Fitting a nanobody to an archaeal adenylate kinase

How do you grip a surface where oily side chains sit right beside charged ones? The oily groups are best shielded from water, while the charges are costly to bury without a partner. That is the problem at this largely helical site on our target, a putative adenylate kinase from Archaea.

Here is the target: MLRQSRSFHCFSLGRDAMQGMRRLGLTGAPGSGKTTIAEILREGDFDILTVESLASEHGCIDAEDPRDGARPIDVDKLKRILNEAWDDPPRKMTIVDGHLSHLLPVEGVIVLRCDPEILRARLVSRNYSDSKVDSNVEWEFIGGAWNEYAPDIPWTEFETSKNSPESIVGHIRSWISDGFKHDAPDTTIDWIERGTCDV

And here is our starting binder, a nanobody: EVQLLESGGGEVQPGGSLRLSCAASGFTLSENMVSWYRQAPGKQREWVSVISPAGFTNYAESVKGRFTISRDNAKNTLYLQMSSLRAEDTAVYYCARWEFKRPRYRISSWGQGTLVTVKP

Here is the predicted structure of the unmutated complex.
């Protein structure tokens, strides 16, 4: 009875799929909804790290760019440091939040995609300069983080312009519980193809 | 008047190389998202590569690692360096200008095309 009661309650082989704690990059253009998704995941028993805080902690933030006041991150230096620091798995499933997170030694990548028109409107409302709006929208239009795809770890994507944050978090959880199944790149959003067909 | 004028096409052996040029006039090429397309006989026109004003690039999977898009801003000219050419690369190659025309990006101009033939 005791043994069967434990098996009866759980069929626990599915729960063992969560034993591999990982650091997952949450990437996408500024304005794509990363912060909103990260906040929901933090409430749901994930640790959240930001690329900016990691870069600050490890001395990887460069001098202010006089053109726009930004302080660029030395991603190559940060990657080298984190390769050593992240030798062991994390104690909890961890989200590394930032548009450069897919370039760090993460063990999976979640790409947030956003319709370029909606993304443009969001960035304008943030009082970004015209050139900063244009650069970020252009990056999303041509494929965003997928242009830097690394096939040695699992990647997935979700569109924030059509789906609620709660729905996306639910899909992230499913992706994790299903063992990080890797979608083929040909199933990803292609804004260039959509624009071509409209010609 | 906006114009895009492709050149550099021709015949080449398999494994060979060609460099296509697209001379732009009537607009500043470095301030626009510009792309290469190609159309094989009897097929639909397909995207090959893109470069943005900020210099971000992307490529169709069939040409990654073999083709390189670039530009010379002083000459207002777009390039496509093609290497390791294959028979399936035989097509008329077009350059195209994208513009943001609300609500989305659209191709606003095409070149006349230049023929690339890779002999079997």
């Amino acid at each position: 009875m005791l043994r069967q009661s434990r098996s009866f309650h759980c069929f626990s082989l599915g729960r063992d799929a969560m034993q591999g704690m990982r650091r997952l990059g949450l990437t996408g253009a500024p304005g794509s909804g990363k912060t909103t998704i990260a906040e929901i995941l933090r409430e749901g028993d994930f640790d959240i790290l930001t690329v900016e805080s990691l870069a600050s902690e490890h001395g990887c933030i460069d001098a202010e760019d006089p053109r726009d006041g930004a302080r660029p991150i030395d991603v190559d230096k940060l990657k080298r440091i984190l390769n050593e620091a992240w030798d062991d798995p994390p104690r909890k499933m961890t989200i590394v939040d930032g548009h450069l997170s897919h370039l760090l030694p993460v063990e999976g990548v979640i790409v947030l995609r956003c319709d370029p028109e909606i993304l443009r409107a969001r960035l304008v409302s943030r009082n970004y300069s015209d050139s900063k709006v244009d650069s970020n929208v252009e990056w999303e239009f041509i494929g965003g983080a997928w242009n830097e795809y690394a096939p040695d770890i699992p990647w997935t994507e979700f569109e924030t312009s059509k789906n609620s944050p709660e729905s996306i978090v639910g899909h992230i959880r499913s992706w994790i519980s299903d063992g990080f199944k890797h979608d083929a790149p040909d199933t990803t959003i292609d804004w260039i193809e959509r624009g071509t067909c409209d010609v | 008047e906006v114009q895009l004028l492709e050149s550099g096409g021709g015949e080449v052996q398999p494994g060979g190389s060609l460099r296509l040029s697209c001379a732009a006039s009537g607009f500043t090429l470095s301030e626009n998202m510009v792309s290469w397309y190609r159309q094989a006989p009897g097929k639909q026109r397909e995207w090959v590569s893109v470069i943005s004003p900020a210099g971000f690039t992307n490529y169709a999977e069939s040409v990654k690692g073999r083709f390189t898009i670039s530009r010379d801003n002083a000459k207002n000219t777009l390039y496509l360096q093609m290497s390791s050419l294959r028979a399936e690369d035989t097509a008329v190659y077009y350059c195209a200008r994208w513009e943001f025309k609300r609500p989305r990006y659209r191709i606003s101009s095409w070149g006349q095309g230049t023929l690339v033939t890779v002999k079997p």

Numbering runs sequentially along each chain, with no antibody scheme. Structures and outcomes alike are computed, not measured: each effect comes from comparing predicted interfaces.

At the outset, the binder's loops, CDR1 to CDR3, and part of its framework cover the target's hydrophobic W139, F141, I142 and I192, and also meet its charged E117, R120, E138 and D198. Each design adds a mutation to the best sequence so far, which we'll call the incumbent.

1. We begin with F100->I in CDR3, where the phenylalanine rests against target R120. The predicted verdict is neutral, and the starting design remains the incumbent. Isoleucine touches target E138 instead; binder Y105 picks up target P116, while binder P103 loses target E117. These exchanges may roughly cancel.

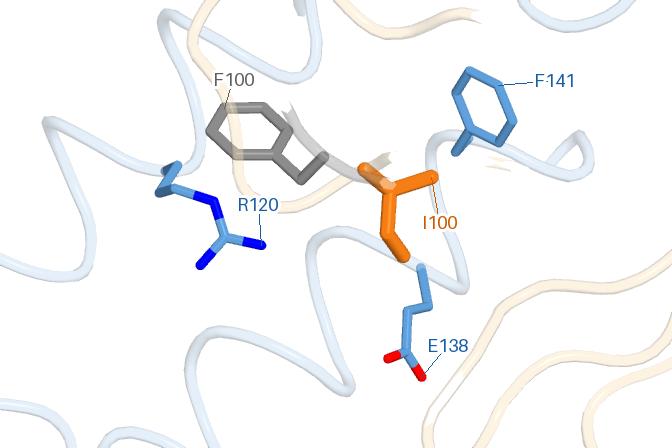
F100->I, with the old side chain gray, the new one orange, and target R120, E138 and F141 blue. Here and below, any dashes link polar atoms that lie close in one sampled model; the description keeps to bonds found in a majority of the models.

2. F100->L replaces the same ring on target R120 with leucine. This is predicted to strongly disfavor binding. The model finds no convincing placement for the binder. Leucine and isoleucine differ only in branching, and the contacts don't explain why they fare so differently.

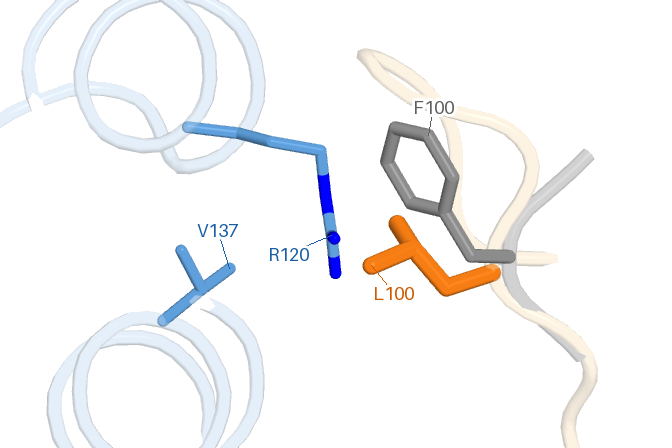
F100->L, laid onto the incumbent's pose, with target R120 and V137.

3. I107->K puts lysine at a CDR3 position that leans on target V199. We'd expect binding to be much weaker than the incumbent's. No reliable pose emerges, plausibly because a charged amine makes a poor partner for valine's methyl groups.

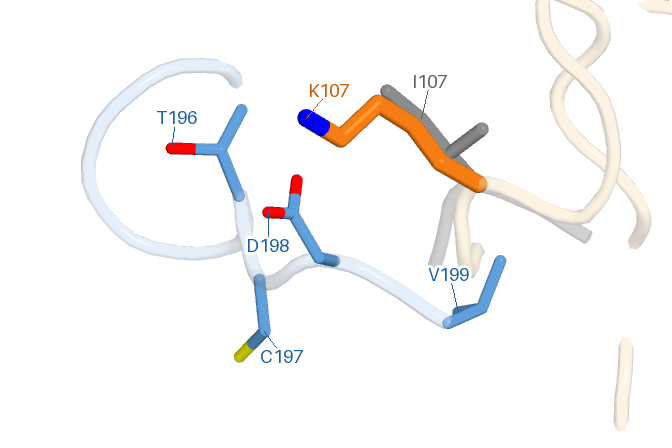
I107->K with target T196, C197, D198 and V199.

4. Over in CDR2, F56->Y adds a hydroxyl to a ring lying against target W139 and I142. The computed verdict is a severely impaired binder. Its placement becomes uncertain; perhaps the hydroxyl lacks room or a hydrogen-bond partner on this oily patch.

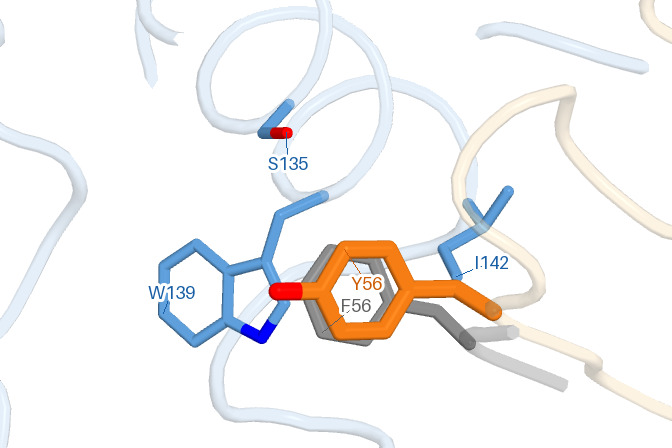
F56->Y with target S135, W139 and I142.

5. F56->H offers target W139 and I142 a smaller, more polar ring. The prediction is a loss, though a milder one than with tyrosine. There is again no trustworthy pose, and we might infer that being aromatic is not enough here.

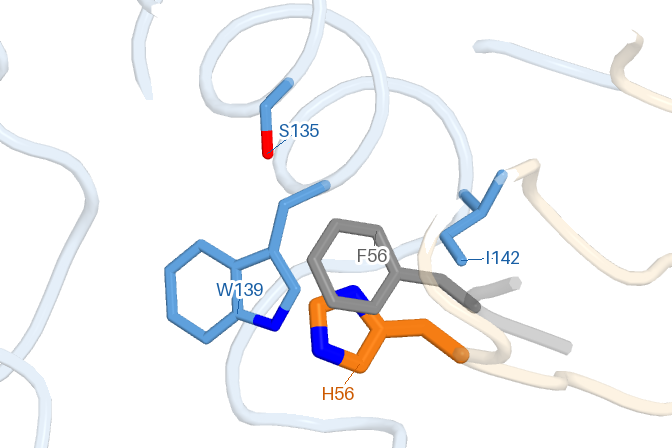
F56->H beside target S135, W139 and I142.

6. F56->T trades the ring on target W139 and I142 for a short, branched side chain bearing a hydroxyl. In the model, this heavily disfavors binding. The complex has no settled arrangement. Like tyrosine and histidine, threonine brings polarity to a hydrophobic contact, which may be their shared trouble.

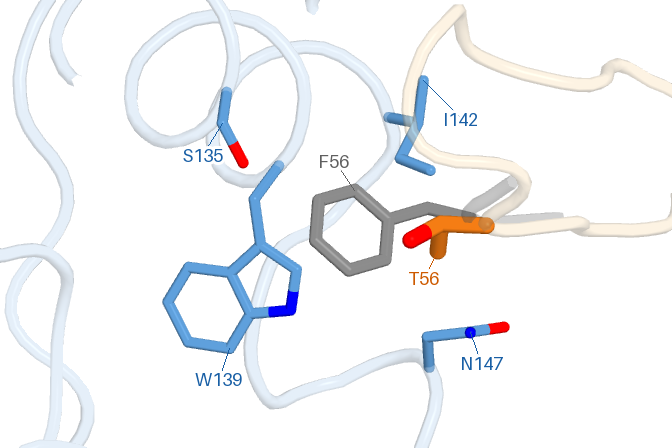
F56->T, superimposed on the incumbent's pose, with target S135, W139, I142 and N147.

7. Back in CDR3, F100->W enlarges the ring that meets target R120. We'd expect much stronger binding, and this design becomes the incumbent. Tryptophan keeps that contact and extends across target P116 and E117. Its broad face probably suits the proline ring and the hydrocarbon stems of the charged residues, so even a charged stretch can offer surface for packing.

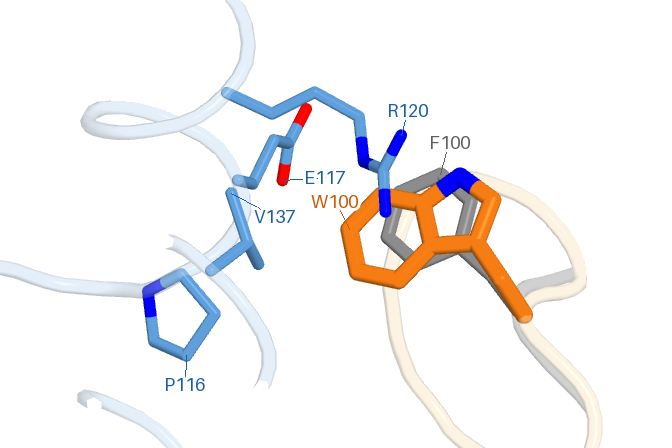
F100->W with target P116, E117, R120 and V137.

8. With W100 carried forward, M33->W changes a CDR1 methionine that now sits against target F141. The predicted verdict is a badly impaired binder. It cannot be placed with confidence. A flexible methionine may fit a space that a rigid, bulky indole cannot.

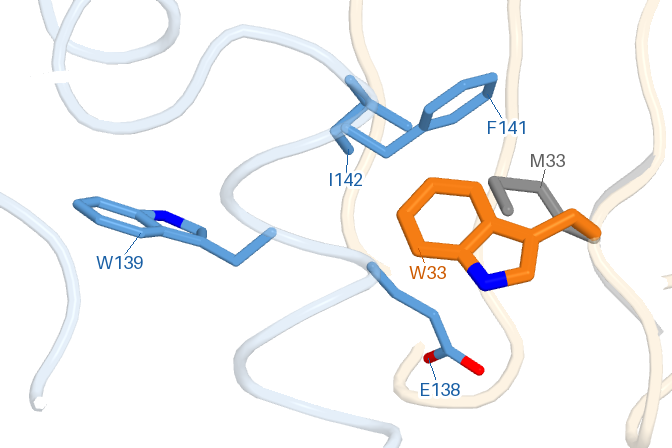
M33->W, overlaid on the incumbent's pose, with target E138, W139, F141 and I142.

9. Y105->N swaps a CDR3 ring covering target V137 and F141 for a small amide. The computed result is a large loss. We get no dependable pose, but asparagine is presumably too short and polar to cover those hydrophobic side chains.

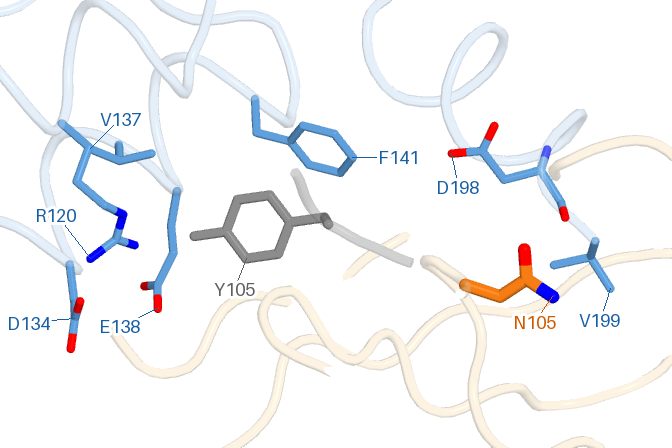
Y105->N, laid onto the incumbent's pose, with target residues including V137, E138 and F141.

10. Next door, R104->P replaces an arginine that only grazes target D198 in the incumbent. The mutation is predicted to sharply disfavor binding. No clear binding geometry remains. Proline both restricts the backbone and removes a positive charge, and this design can't separate those effects.

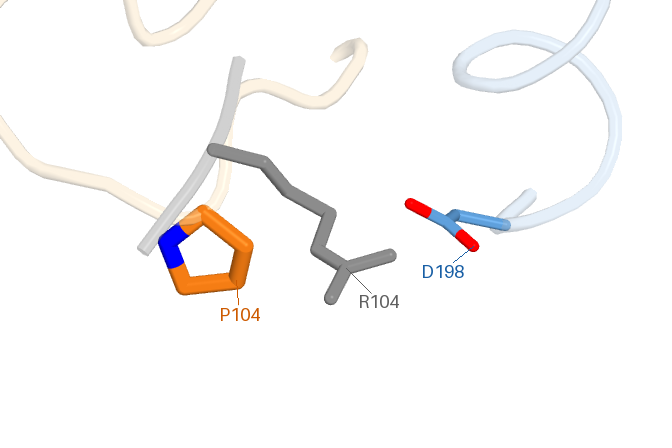
R104->P, superimposed on the incumbent's pose, with target D198.

11. Y105->S keeps a hydroxyl but removes the ring lying on target V137 and F141. We'd expect far weaker binding than the incumbent's. The pose is uncertain, as with asparagine, and together the two suggest that tyrosine's large packing surface matters.

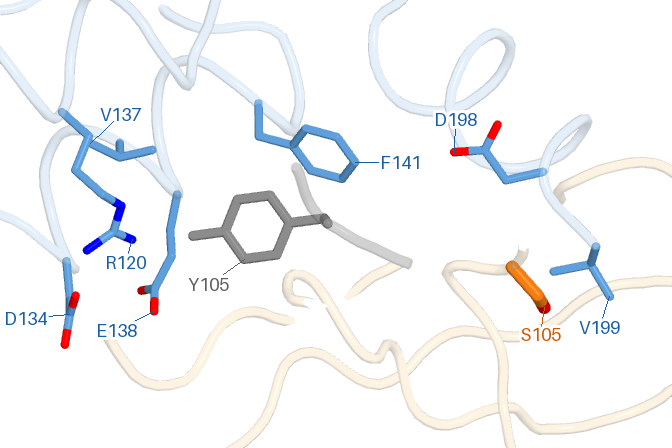
Y105->S, overlaid on the incumbent's pose, with target residues including R120, V137 and F141.

12. W100->Q puts a flexible amide where the indole spans target P116, E117 and R120. The modelled verdict is an impaired binder. Glutamine holds no consistent contact with the target, suggesting that its capacity for hydrogen bonds can't replace the lost packing.

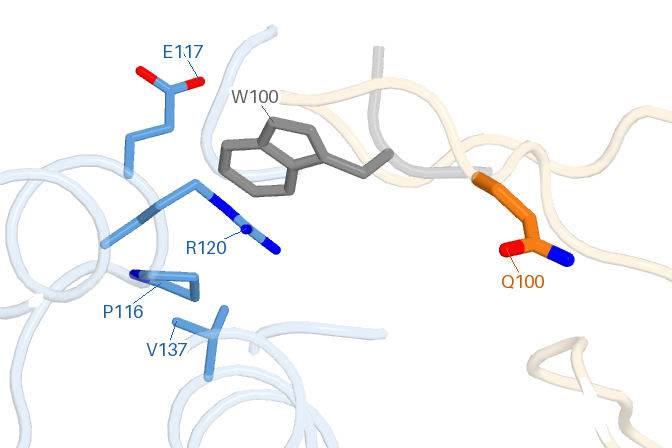
W100->Q with target P116, E117, R120 and V137.

13. F56->V sets a small hydrocarbon in place of the ring on target W139 and I142. The prediction is neutral, so the incumbent keeps F56. Valine reaches both of the same residues, which suggests that nonpolar character counts for more than a ring. Threonine has a similar shape, but it was tried before W100 arrived, so that comparison is imperfect.

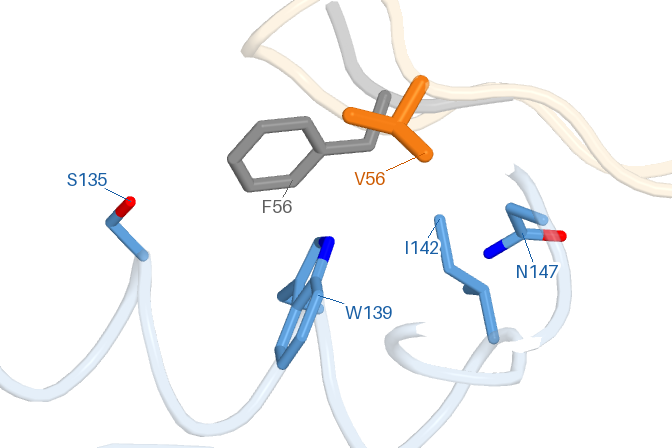
F56->V with target S135, W139, I142 and N147.

14. R104->Q exchanges the arginine at the fringe of target D198 for an uncharged polar residue. This is computed to strongly disfavor binding. The binder again lacks a credible pose, so proline's rigidity can't be the whole story at this position. Charge may matter, since R104 forms a salt bridge with target D198 in the starting design, though its faint contact in the incumbent doesn't explain so large an effect.

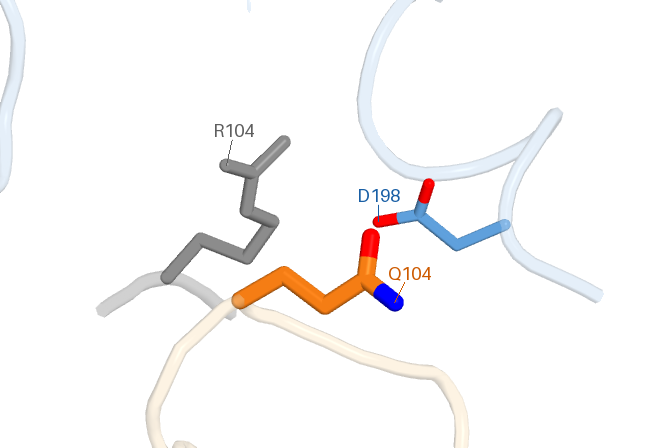
R104->Q, laid onto the incumbent's pose, with target D198.

15. A54->S adds a hydroxyl to a CDR2 alanine that just brushes target S135 and E138. We'd expect stronger binding, and this becomes the incumbent. The serine hydrogen-bonds to target E138 through both side chain and backbone, and binder S52 gains a hydrogen bond to that glutamate too. A cluster of donors likely compensates the carboxylate for the water it gives up.

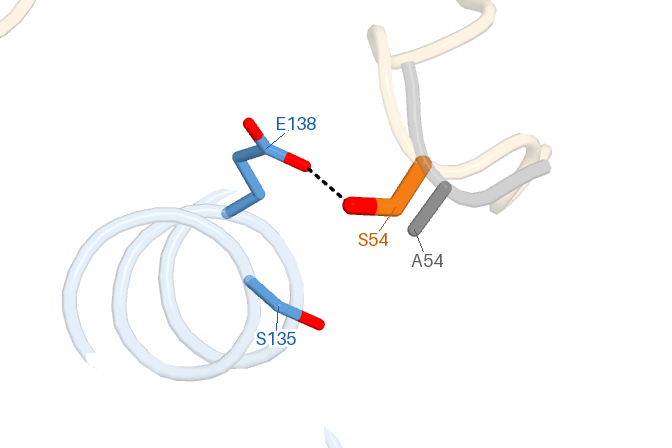
A54->S with target S135 and E138.

16. With S54 and W100 in place, R102->L changes a CDR3 arginine that forms a salt bridge with target E117. The predicted verdict is a greatly impaired binder. The model can't settle on a pose. Leucine has no way to pair with glutamate, and that missing partnership is the likely cause.

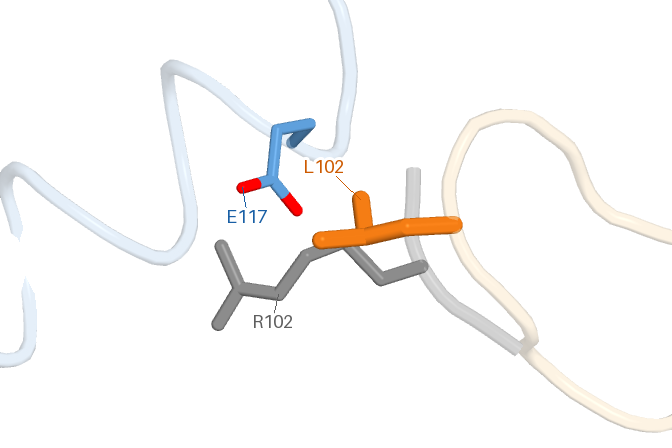
R102->L, superimposed on the incumbent's pose, with target E117.

17. P103->G removes a CDR3 proline ring resting on target E117. The computed verdict is a gain, giving us a new incumbent. Glycine hardly reaches that glutamate, but binder W100 now also lies against target V137. A freer backbone may let the tryptophan settle more fully onto the surface.

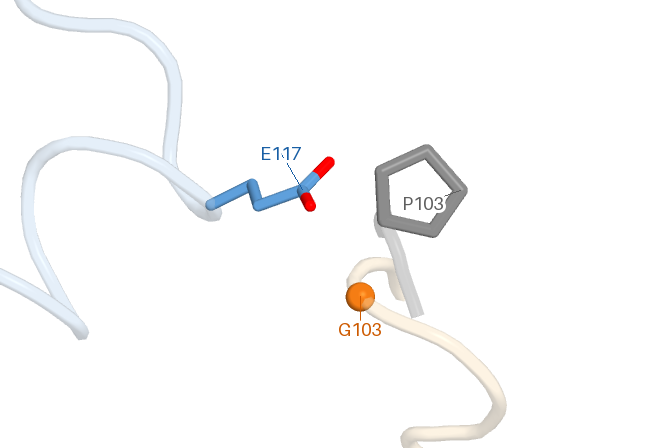
P103->G with target E117.

The best design overall is therefore A54->S/F100->W/P103->G. Its interface is modelled with confidence, and it is predicted to bind far better than the start.

Here is its sequence: EVQLLESGGGEVQPGGSLRLSCAASGFTLSENMVSWYRQAPGKQREWVSVISPSGFTNYAESVKGRFTISRDNAKNTLYLQMSSLRAEDTAVYYCARWEWKRGRYRISSWGQGTLVTVKP

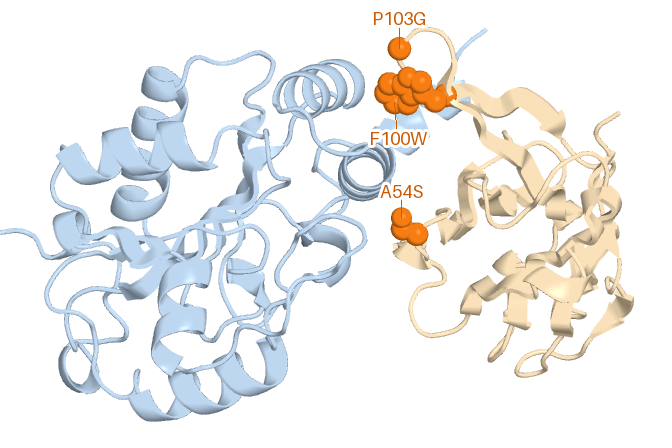
The whole final complex, with the target pale blue, the binder pale orange, and side chains that differ from the start as orange spheres.

So what does this target want from a binder? The predictions favor hydrophobic cover with specific partners for the neighboring charges. In CDR3, that means tryptophan at 100 across target P116, E117, R120 and V137, tyrosine at 105 on target F141, and a flexible glycine at 103. It also means keeping isoleucine at 107 and the arginines at 102 and 104, although these three are not among the final design's main contacts. In CDR2, the predictions favor serine at 54, joining binder S52 around target E138, and a nonpolar phenylalanine or valine at 56 against target W139 and I142. Binder Y37, W47, V50, P53, T57, N58 and W98 also form part of the interface, but their preferences are untested.

The predictions argue against polar groups at binder position 56, tryptophan's bulk in place of methionine at 33, small polar residues at 105, lysine at 107, and removal of either arginine. At 100 they disfavor both glutamine and leucine, so hydrophobicity alone is a poor guide there, and the broad indole is the best fit among those tried.